Designing a minibinder against CopC

How can a small protein cover exposed nonpolar side chains while accommodating the charged arginines beside them? That is the problem at this site on the copper resistance protein CopC from Hyphomicrobiales, a surface of strands and adjoining loops. The starting binder has 92 residues, forming a long loop followed by three helices.

Target sequence: MPHFETLPGPAQKAERPILLAHAIVVRTSPAQDGVAAGNIGKVDVWYDAGIRDAFAALAVISASGERVDKRDAAIDRADPAHVSVSVNPLGPGKYTVRYRALSADGHLVSGAWDFEVRP

Starting binder: QRRRRNDFDPQGGEDYEWDRLQRFYERIAREARRLLSPGMSRREKRRVLENFMERNYRREFYRIMREAGFSSEEELRKMFEEFIEVILDILQ

Predicted complex (target, then binder):
Amino acid sequence: MPHFETLPGPAQKAERPILLAHAIVVRTSPAQDGVAAGNIGKVDVWYDAGIRDAFAALAVISASGERVDKRDAAIDRADPAHVSVSVNPLGPGKYTVRYRALSADGHLVSGAWDFEVRP
Amino acid sequence: QRRRRNDFDPQGGEDYEWDRLQRFYERIAREARRLLSPGMSRREKRRVLENFMERNYRREFYRIMREAGFSSEEELRKMFEEFIEVILDILQ
């Protein structure tokens, strides 16, 4: 019996006529699983569609669970697909960025990525 | 310099709450499509939809968003208003 049975994906993704597009993250800074300087000042995410302002959420959490962003997440004035948040100076360690958004196309997206600051 | 207030709690609400909001949105969008006539202006559509949402869905929306990690009343109101705008944009 083949190991690679193709399981049908959730039908709800393909059968929802009111969904126009699925917003995805196309770029991050720092890079996913990348290394950053402690003095980067901000963290960024770019989506493949514009994001509704009230839904743009972006937070940075240290390995100890401390929130280290300045709670000022905002859409870039020149690029509605670009959200950034300011951060305090970062000590060495691993950081997790969590994001949530509602695209102008009506799709909800959430996720996280990690980066590291070296000593 | 104007900073957006952001009371998002990254420890509150996980992926399943965001999925729940997606299904909630889809239900509302289907009802809105039946409620809004093609001949209405955008202003008329907004007013009709705002009244419908306020009467039928505000409490549920706020509950879902609080479970997803948002607690500021001012932010919840702005989120509700923008949610309505997305529905209008999709149905235009």
């Amino acid at each position: 019996m083949p190991h690679f049975e193709t399981l049908p994906g959730p039908a709800q993704k393909a059968e929802r006529p009111i969904l126009l597009a699925h917003a995805i993250v196309v770029r991050t800074s720092p890079a996913q699983d990348g290394v950053a300087a402690g003095n980067i000042g901000k963290v960024d995410v770019w989506y493949d569609a514009g994001i509704r302002d009230a839904f743009a959420a972006l937070a940075v959490i240290s390995a100890s669970g401390e929130r280290v962003d300045k709670r000022d997440a905002a859409i870039d004035r020149a690029d509605p697909a670009h959200v950034s948040v300011s951060v305090n100076p970062l000590g060495p360690g691993k950081y997790t960025v969590r994001y949530r958004a509602l695209s102008a196309d009506g799709h909800l997206v959430s996720g996280a990525w990690d980066f590291e600051v070296r000593p | 310099q104007r900073r957006r207030r952001n009371d998002f709690d990254p420890q509150g609400g996980e992926d399943y709450e965001w999925d729940r909001l997606q299904r909630f949105y889809e239900r509302i969008a289907r009802e809105a499509r039946r409620l809004l006539s093609p001949g209405m202006s955008r202003r008329e559509k907004r007013r009709v939809l705002e009244n419908f949402m306020e009467r039928n869905y505000r409490r549920e929306f706020y509950r879902i968003m609080r479970e997803a990690g948002f607690s500021s009343e001012e932010e919840l109101r702005k989120m509700f208003e923008e949610f309505i705008e997305v529905i209008l944009d999709i149905l235009q």

All structures and binding effects here are computed, and none has been measured. Each step makes a mutation in the reference, meaning the best binder so far.

1. Problem: What does Glu26Lys, a charge reversal in helix 1, do? Solution: Predicted affinity is about the same, and the reference stays. Glutamate forms a salt bridge with target Arg16, while lysine finds no lasting partner. Binder Asn6 gains a hydrogen bond to the backbone of target Ala56, so the bridge may be either dispensable or compensated.

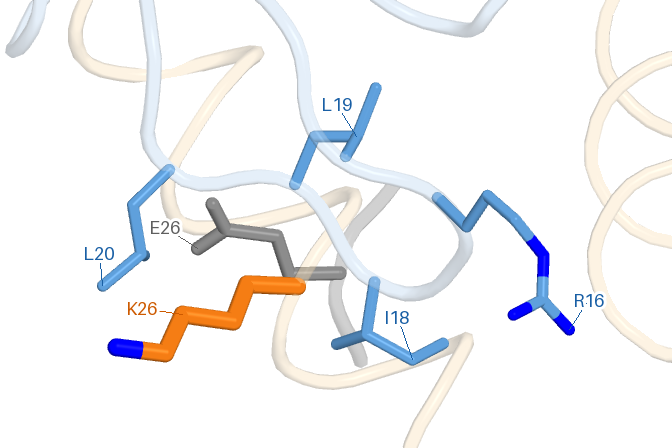
Glu26Lys near target Arg16 and Ile18, with the old side chain gray, the new one orange and target residues blue. These views use one predicted model apiece and draw its polar contacts as dashes; the text follows the consensus of the predictions, so the two can differ.

2. Problem: How does Pro10Trp fare in the long loop? Solution: It is computed to be strongly favorable and becomes the reference. Proline touches target Ala59, Ile61 and Arg98, with a backbone hydrogen bond to Arg98; tryptophan lies against target Arg98, Tyr99 and Arg100. Binder Trp18 gains a hydrogen bond to the backbone of target Ala101, while binder Asp89 loses its salt bridge to target Arg52. A larger side chain, or release from proline's rigidity, may seat the loop better.

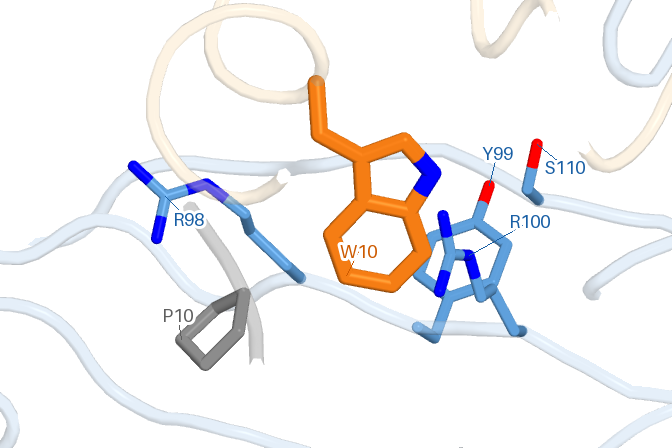
Pro10Trp with target Arg98, Tyr99, Arg100 and Ser110, the old binder overlaid on the new pose.

3. Problem: What follows when Gly13Ala adds a methyl group to that loop? Solution: Predicted affinity decreases sharply, so glycine stays. Glycine has no persistent target contact, and alanine only grazes target Arg98. Binder Tyr25 leaves target Gly106, and binder Arg4 nears the like charge of target Arg71. The loop may need a backbone shape that glycine adopts most easily.

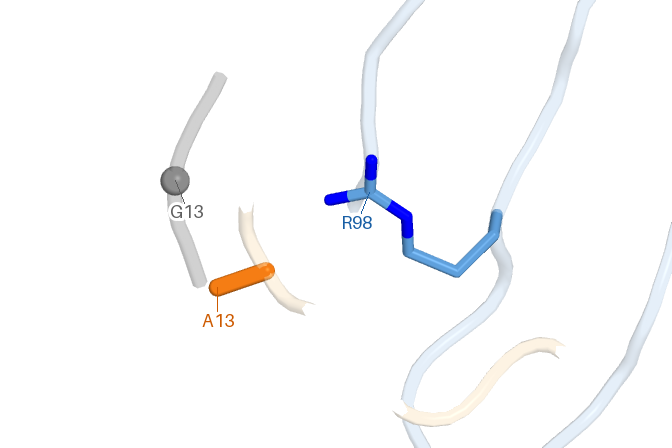
Gly13Ala with target Arg98, the old binder overlaid on the new pose.

4. Problem: What is the effect of Phe61Leu in helix 2? Solution: It is computed to be highly unfavorable and is dropped. Phenylalanine rests against target Phe55, whereas the leucine variant cannot be placed reliably. The smaller, nonaromatic side chain may cradle the target's ring poorly.

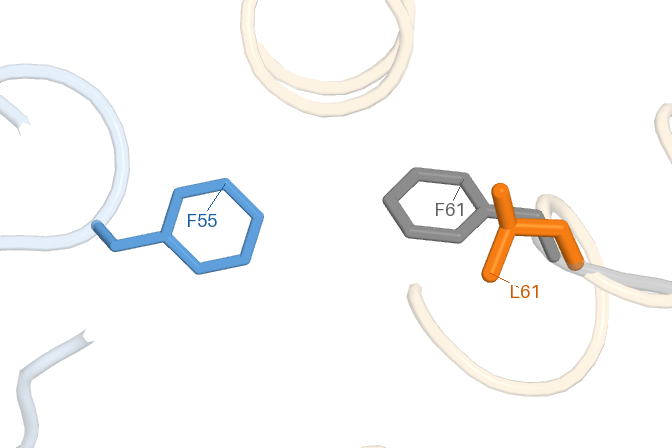
Phe61Leu with target Phe55, the variant overlaid on the earlier pose.

5. Problem: Does removing a hydroxyl from helix 1 with Tyr16Phe matter? Solution: Predicted affinity decreases greatly, and tyrosine is retained. It has no stable target contact, and the variant's binding arrangement is uncertain, so contacts do not explain the loss.

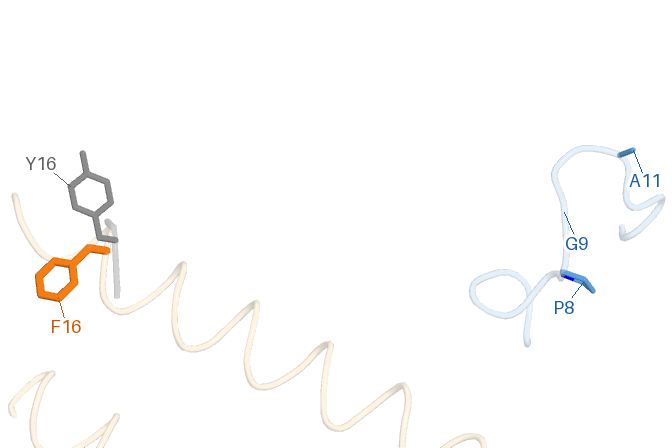
Tyr16Phe with target Pro8, Gly9 and Ala11.

6. Problem: How does the loop respond to a ring, with Gly13Phe? Solution: The mutation is computed to be very unfavorable and is discarded. Glycine has no regular target contact to lose, and no dependable complex emerges with phenylalanine. Together with alanine, this suggests a need for glycine's flexibility or small size.

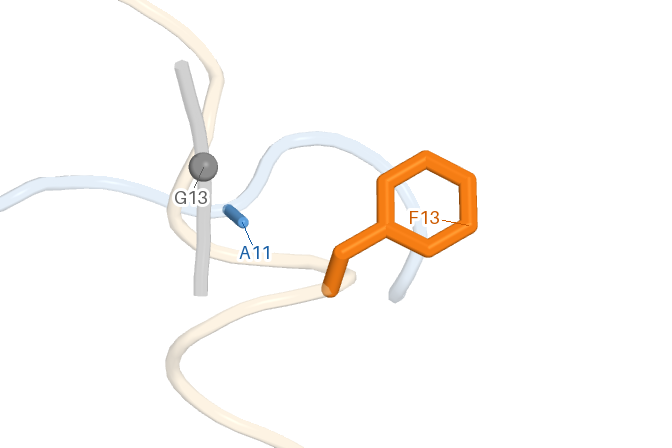
Gly13Phe with target Ala11, the variant overlaid on the earlier pose.

7. Problem: What does Ala68Ser do in helix 2? Solution: Predicted affinity decreases, and alanine stays. Both residues hydrogen-bond through their backbone to target Arg100, and binder Glu17 gains a salt bridge to that arginine. These contacts leave the decline unexplained, though serine's weaker preference for helices may contribute.

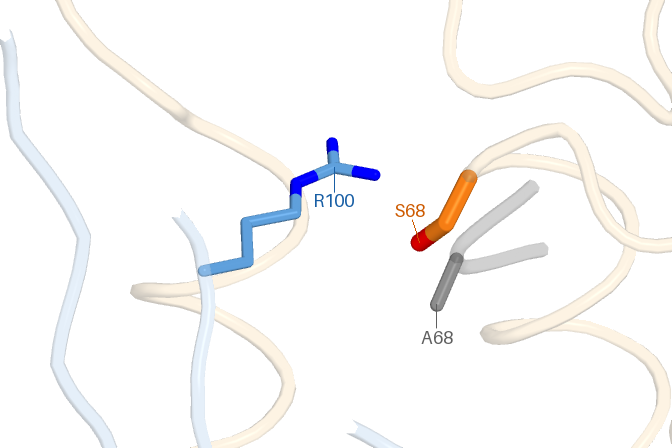
Ala68Ser with target Arg100.

8. Problem: What comes of shortening a helix 3 side chain with Val86Ala? Solution: It is computed to be unfavorable and is not kept. Valine touches target Arg52 and Leu102, while alanine reaches only Leu102. The binder shifts, and its Asp89 replaces its Glu82 as salt bridge partner to target Arg52, among other rearrangements. Valine's branches probably fill this space better.

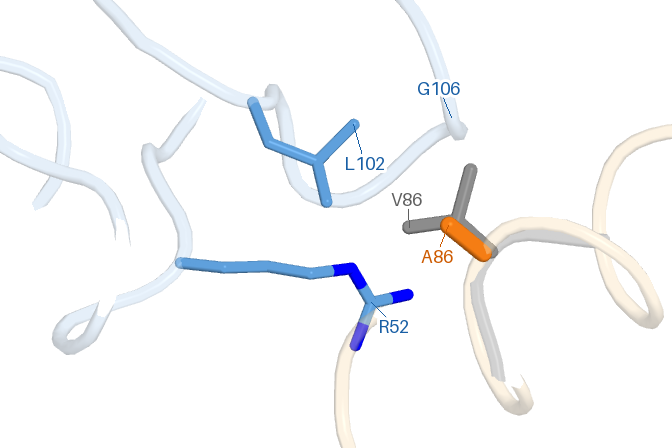
Val86Ala with target Arg52, Leu102 and Gly106, the old binder overlaid on the new pose.

9. Problem: How does Met79Leu, also in helix 3, compare? Solution: Predicted affinity decreases steeply, so methionine remains. It nestles against target Ala54 and Phe55, while leucine yields no trustworthy placement. A flexible, unbranched chain may fit where a branched one cannot.

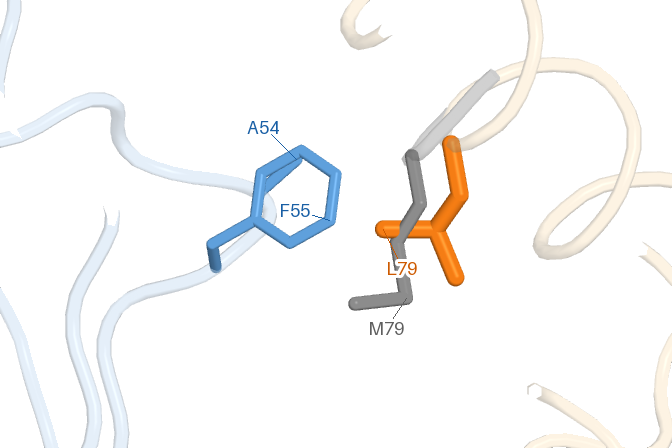
Met79Leu with target Ala54 and Phe55.

10. Problem: Does removing a different helix 1 hydroxyl with Tyr25Phe matter? Solution: Predicted affinity increases, and the mutation joins Pro10Trp in the reference. Either ring lies against target Gly106, although the binder shifts. Contacts give no clear cause, but phenylalanine may avoid the cost of partly burying a polar group.

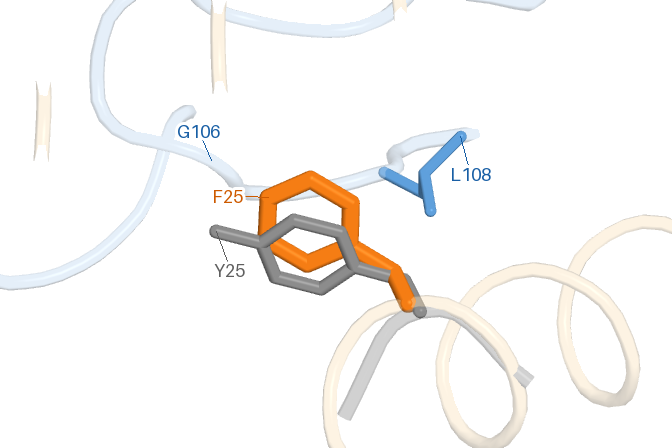
Tyr25Phe with target Gly106 and Leu108.

11. Problem: What happens when Glu74Arg reverses a charge in helix 3? Solution: The change is computed to be roughly neutral, and the reference stands. Neither residue engages the target steadily. The binder moves, parting its Phe8 from target Arg100 and its Ile90 from target Asp105 at no evident cost.

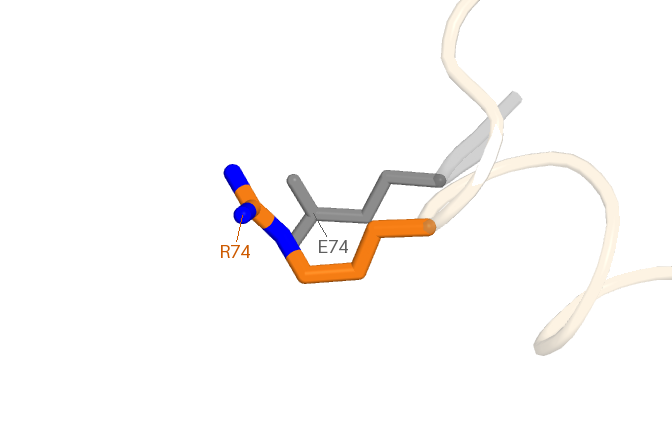
Glu74Arg, with no target residue close enough to draw.

12. Problem: How does Asn6Gly fare early in the loop? Solution: Predicted affinity hardly changes, and asparagine stays. It only brushes target Arg67, and glycine makes no lasting contact as the binder shifts, so there seems little to lose.

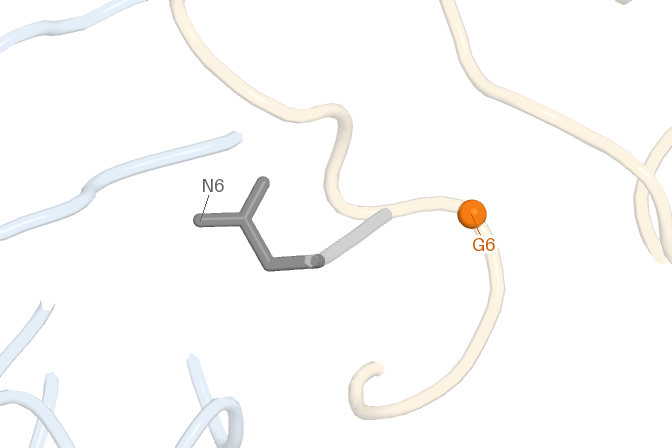
Asn6Gly, the old binder overlaid on the new pose, with no target residue close enough to draw.

13. Problem: What happens when Glu17Arg reverses a charge in helix 1? Solution: It is computed to be strongly unfavorable and is dropped. Glutamate lightly touches target Arg100, while arginine has no steady partner. The binder shifts, with its Phe8 leaving target Ala59 and Arg98 and its Asp15 no longer nestling against target Ser110. Repulsion from target Arg100 is a plausible cause.

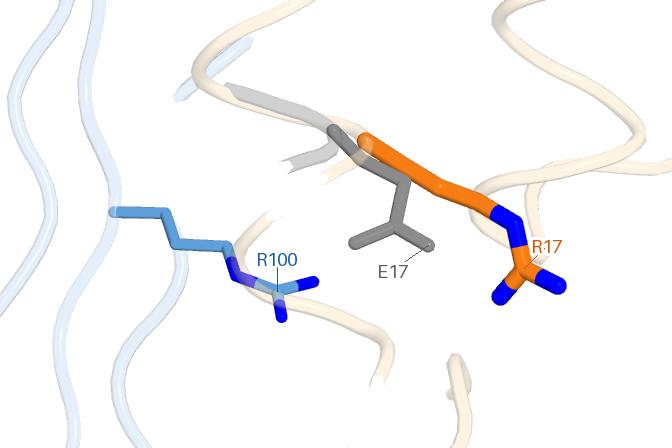
Glu17Arg with target Arg100.

14. Problem: What follows when Ala68Gly removes a methyl group from helix 2? Solution: Predicted affinity decreases greatly, and alanine is kept. The backbone hydrogen bond to target Arg100 survives, but the complex rearranges: binder Trp10 replaces binder Phe8 against target Ala59, and binder Lys78 leaves target Ala54. Glycine, like serine, may support the helix less well than alanine.

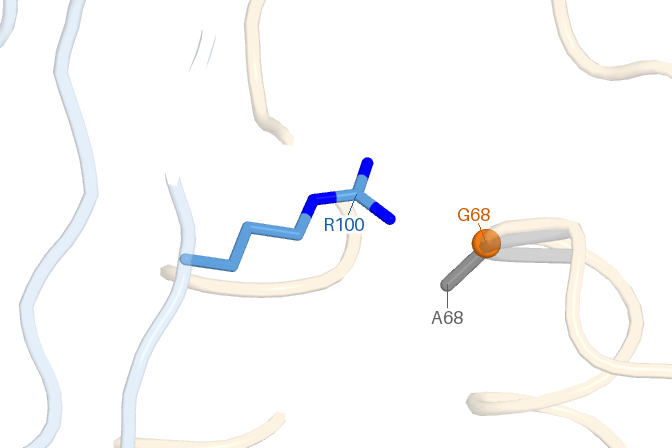
Ala68Gly with target Arg100, the old binder overlaid on the new pose.

15. Problem: What does Asp15Gln do just before helix 1? Solution: It is computed to be highly unfavorable, so aspartate remains. Aspartate forms a salt bridge with target Arg100 and a hydrogen bond with target Ser110; neutral glutamine merely skims Ser110. Binder Phe8 also slips off target Ala59, Arg98 and Arg100. The short acidic side chain probably anchors the loop.

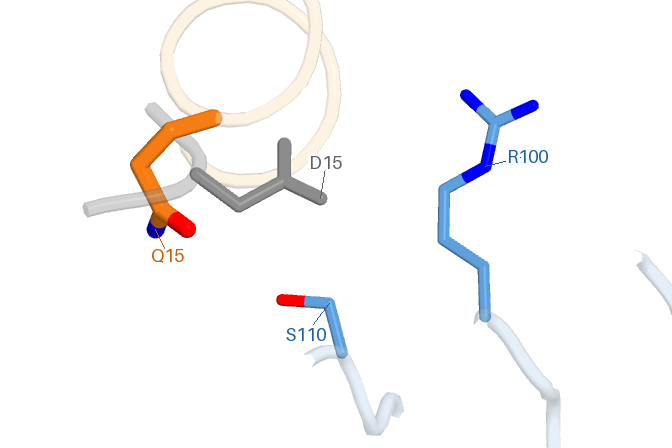
Asp15Gln with target Arg100 and Ser110.

16. Problem: How does the loop respond to Trp10Met? Solution: Predicted affinity is essentially unchanged, and tryptophan stays. It rests on target Arg98 and Arg100, whereas methionine scarcely reaches Arg98. In the shifted complex, the backbone of binder Gly13 hydrogen-bonds to target Arg98 and binder Leu21 meets target Phe55, perhaps compensating. An aromatic ring appears optional here.

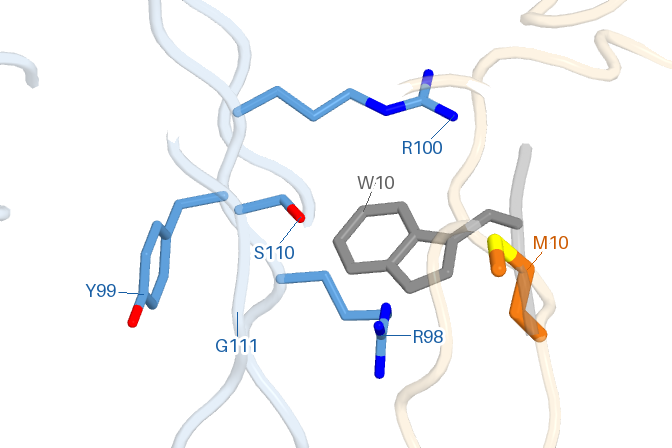
Trp10Met with target Arg98, Tyr99, Arg100, Ser110 and Gly111.

17. Problem: What is the effect of Arg3Thr near the start of the chain? Solution: It is computed to be about neutral and is not adopted. Arginine has no regular partner, and threonine just grazes target Asp72. The binder shifts and its Arg5 gains a hydrogen bond with target Arg71, backbone to backbone, without apparent benefit.

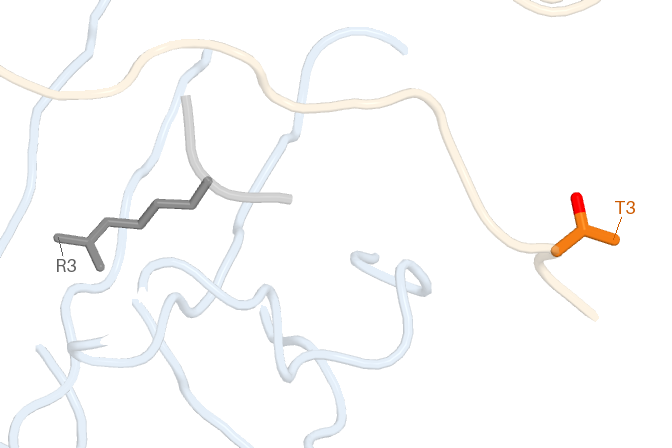
Arg3Thr, the old binder overlaid on the new pose, with no target residue close enough to draw.

18. Problem: What comes of Phe8Asn, which swaps a ring in the loop for an amide? Solution: Predicted affinity stays about level, leaving the reference in place. Phenylalanine touches target Ala57, Ala59, Arg98, Tyr99 and Arg100, while asparagine holds none of them as the binder shifts. The contacts do not explain this tolerance, which cautions against blaming earlier losses on binder Phe8.

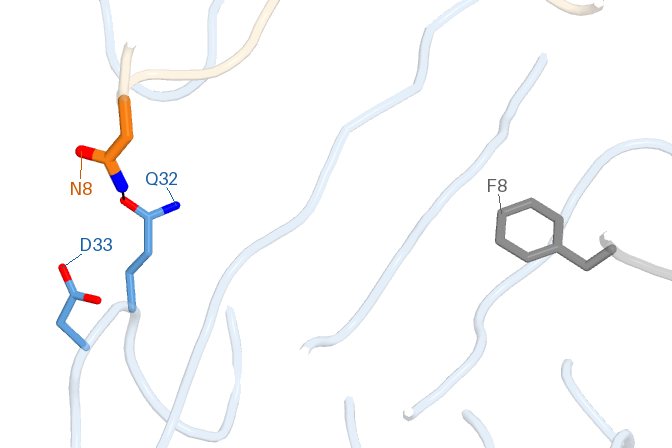
Phe8Asn with target Gln32 and Asp33, the old binder overlaid on the new pose.

The best design carries Pro10Trp/Tyr25Phe. Its predicted affinity is far higher than that of the starting binder, and its interface is modelled with confidence.

Final binder: QRRRRNDFDWQGGEDYEWDRLQRFFERIAREARRLLSPGMSRREKRRVLENFMERNYRREFYRIMREAGFSSEEELRKMFEEFIEVILDILQ

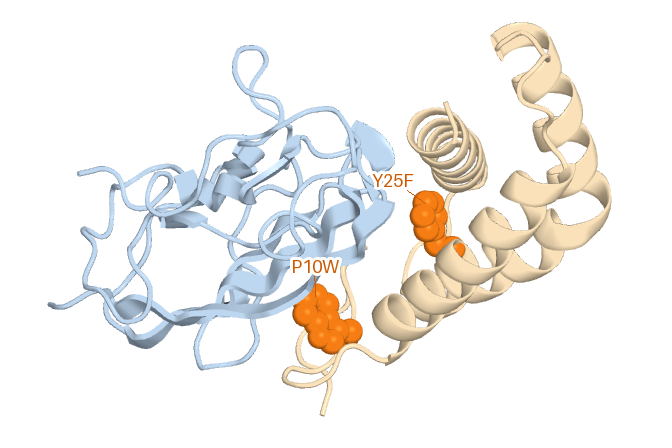
The final complex, with the target pale blue, the binder pale orange and the Pro10Trp/Tyr25Phe side chains as orange spheres.

What does this target want from a binder? The predictions favor closely fitted nonpolar side chains: binder Phe61 and Met79 against target Phe55, and binder Val86 against target Arg52 and Leu102. Binder Trp18 and Phe83 also meet target Phe55, and Trp18 hydrogen-bonds to the target's strand backbone, though neither position is tested. Phenylalanine is preferred to tyrosine at binder position 25, over target Gly106. At binder position 10, tryptophan is much preferred to proline, and methionine does about as well as tryptophan.

Near target Arg100, the predictions favor the binder's acidic Asp15 and Glu17, along with its Ala68 in helix 2; they also favor glycine at binder position 13. They argue against neutralizing binder Asp15, making position 17 positive, putting leucine at 61 or 79, trimming Val86 to alanine, or removing the hydroxyl of binder Tyr16, even though that residue has no steady contact with the target.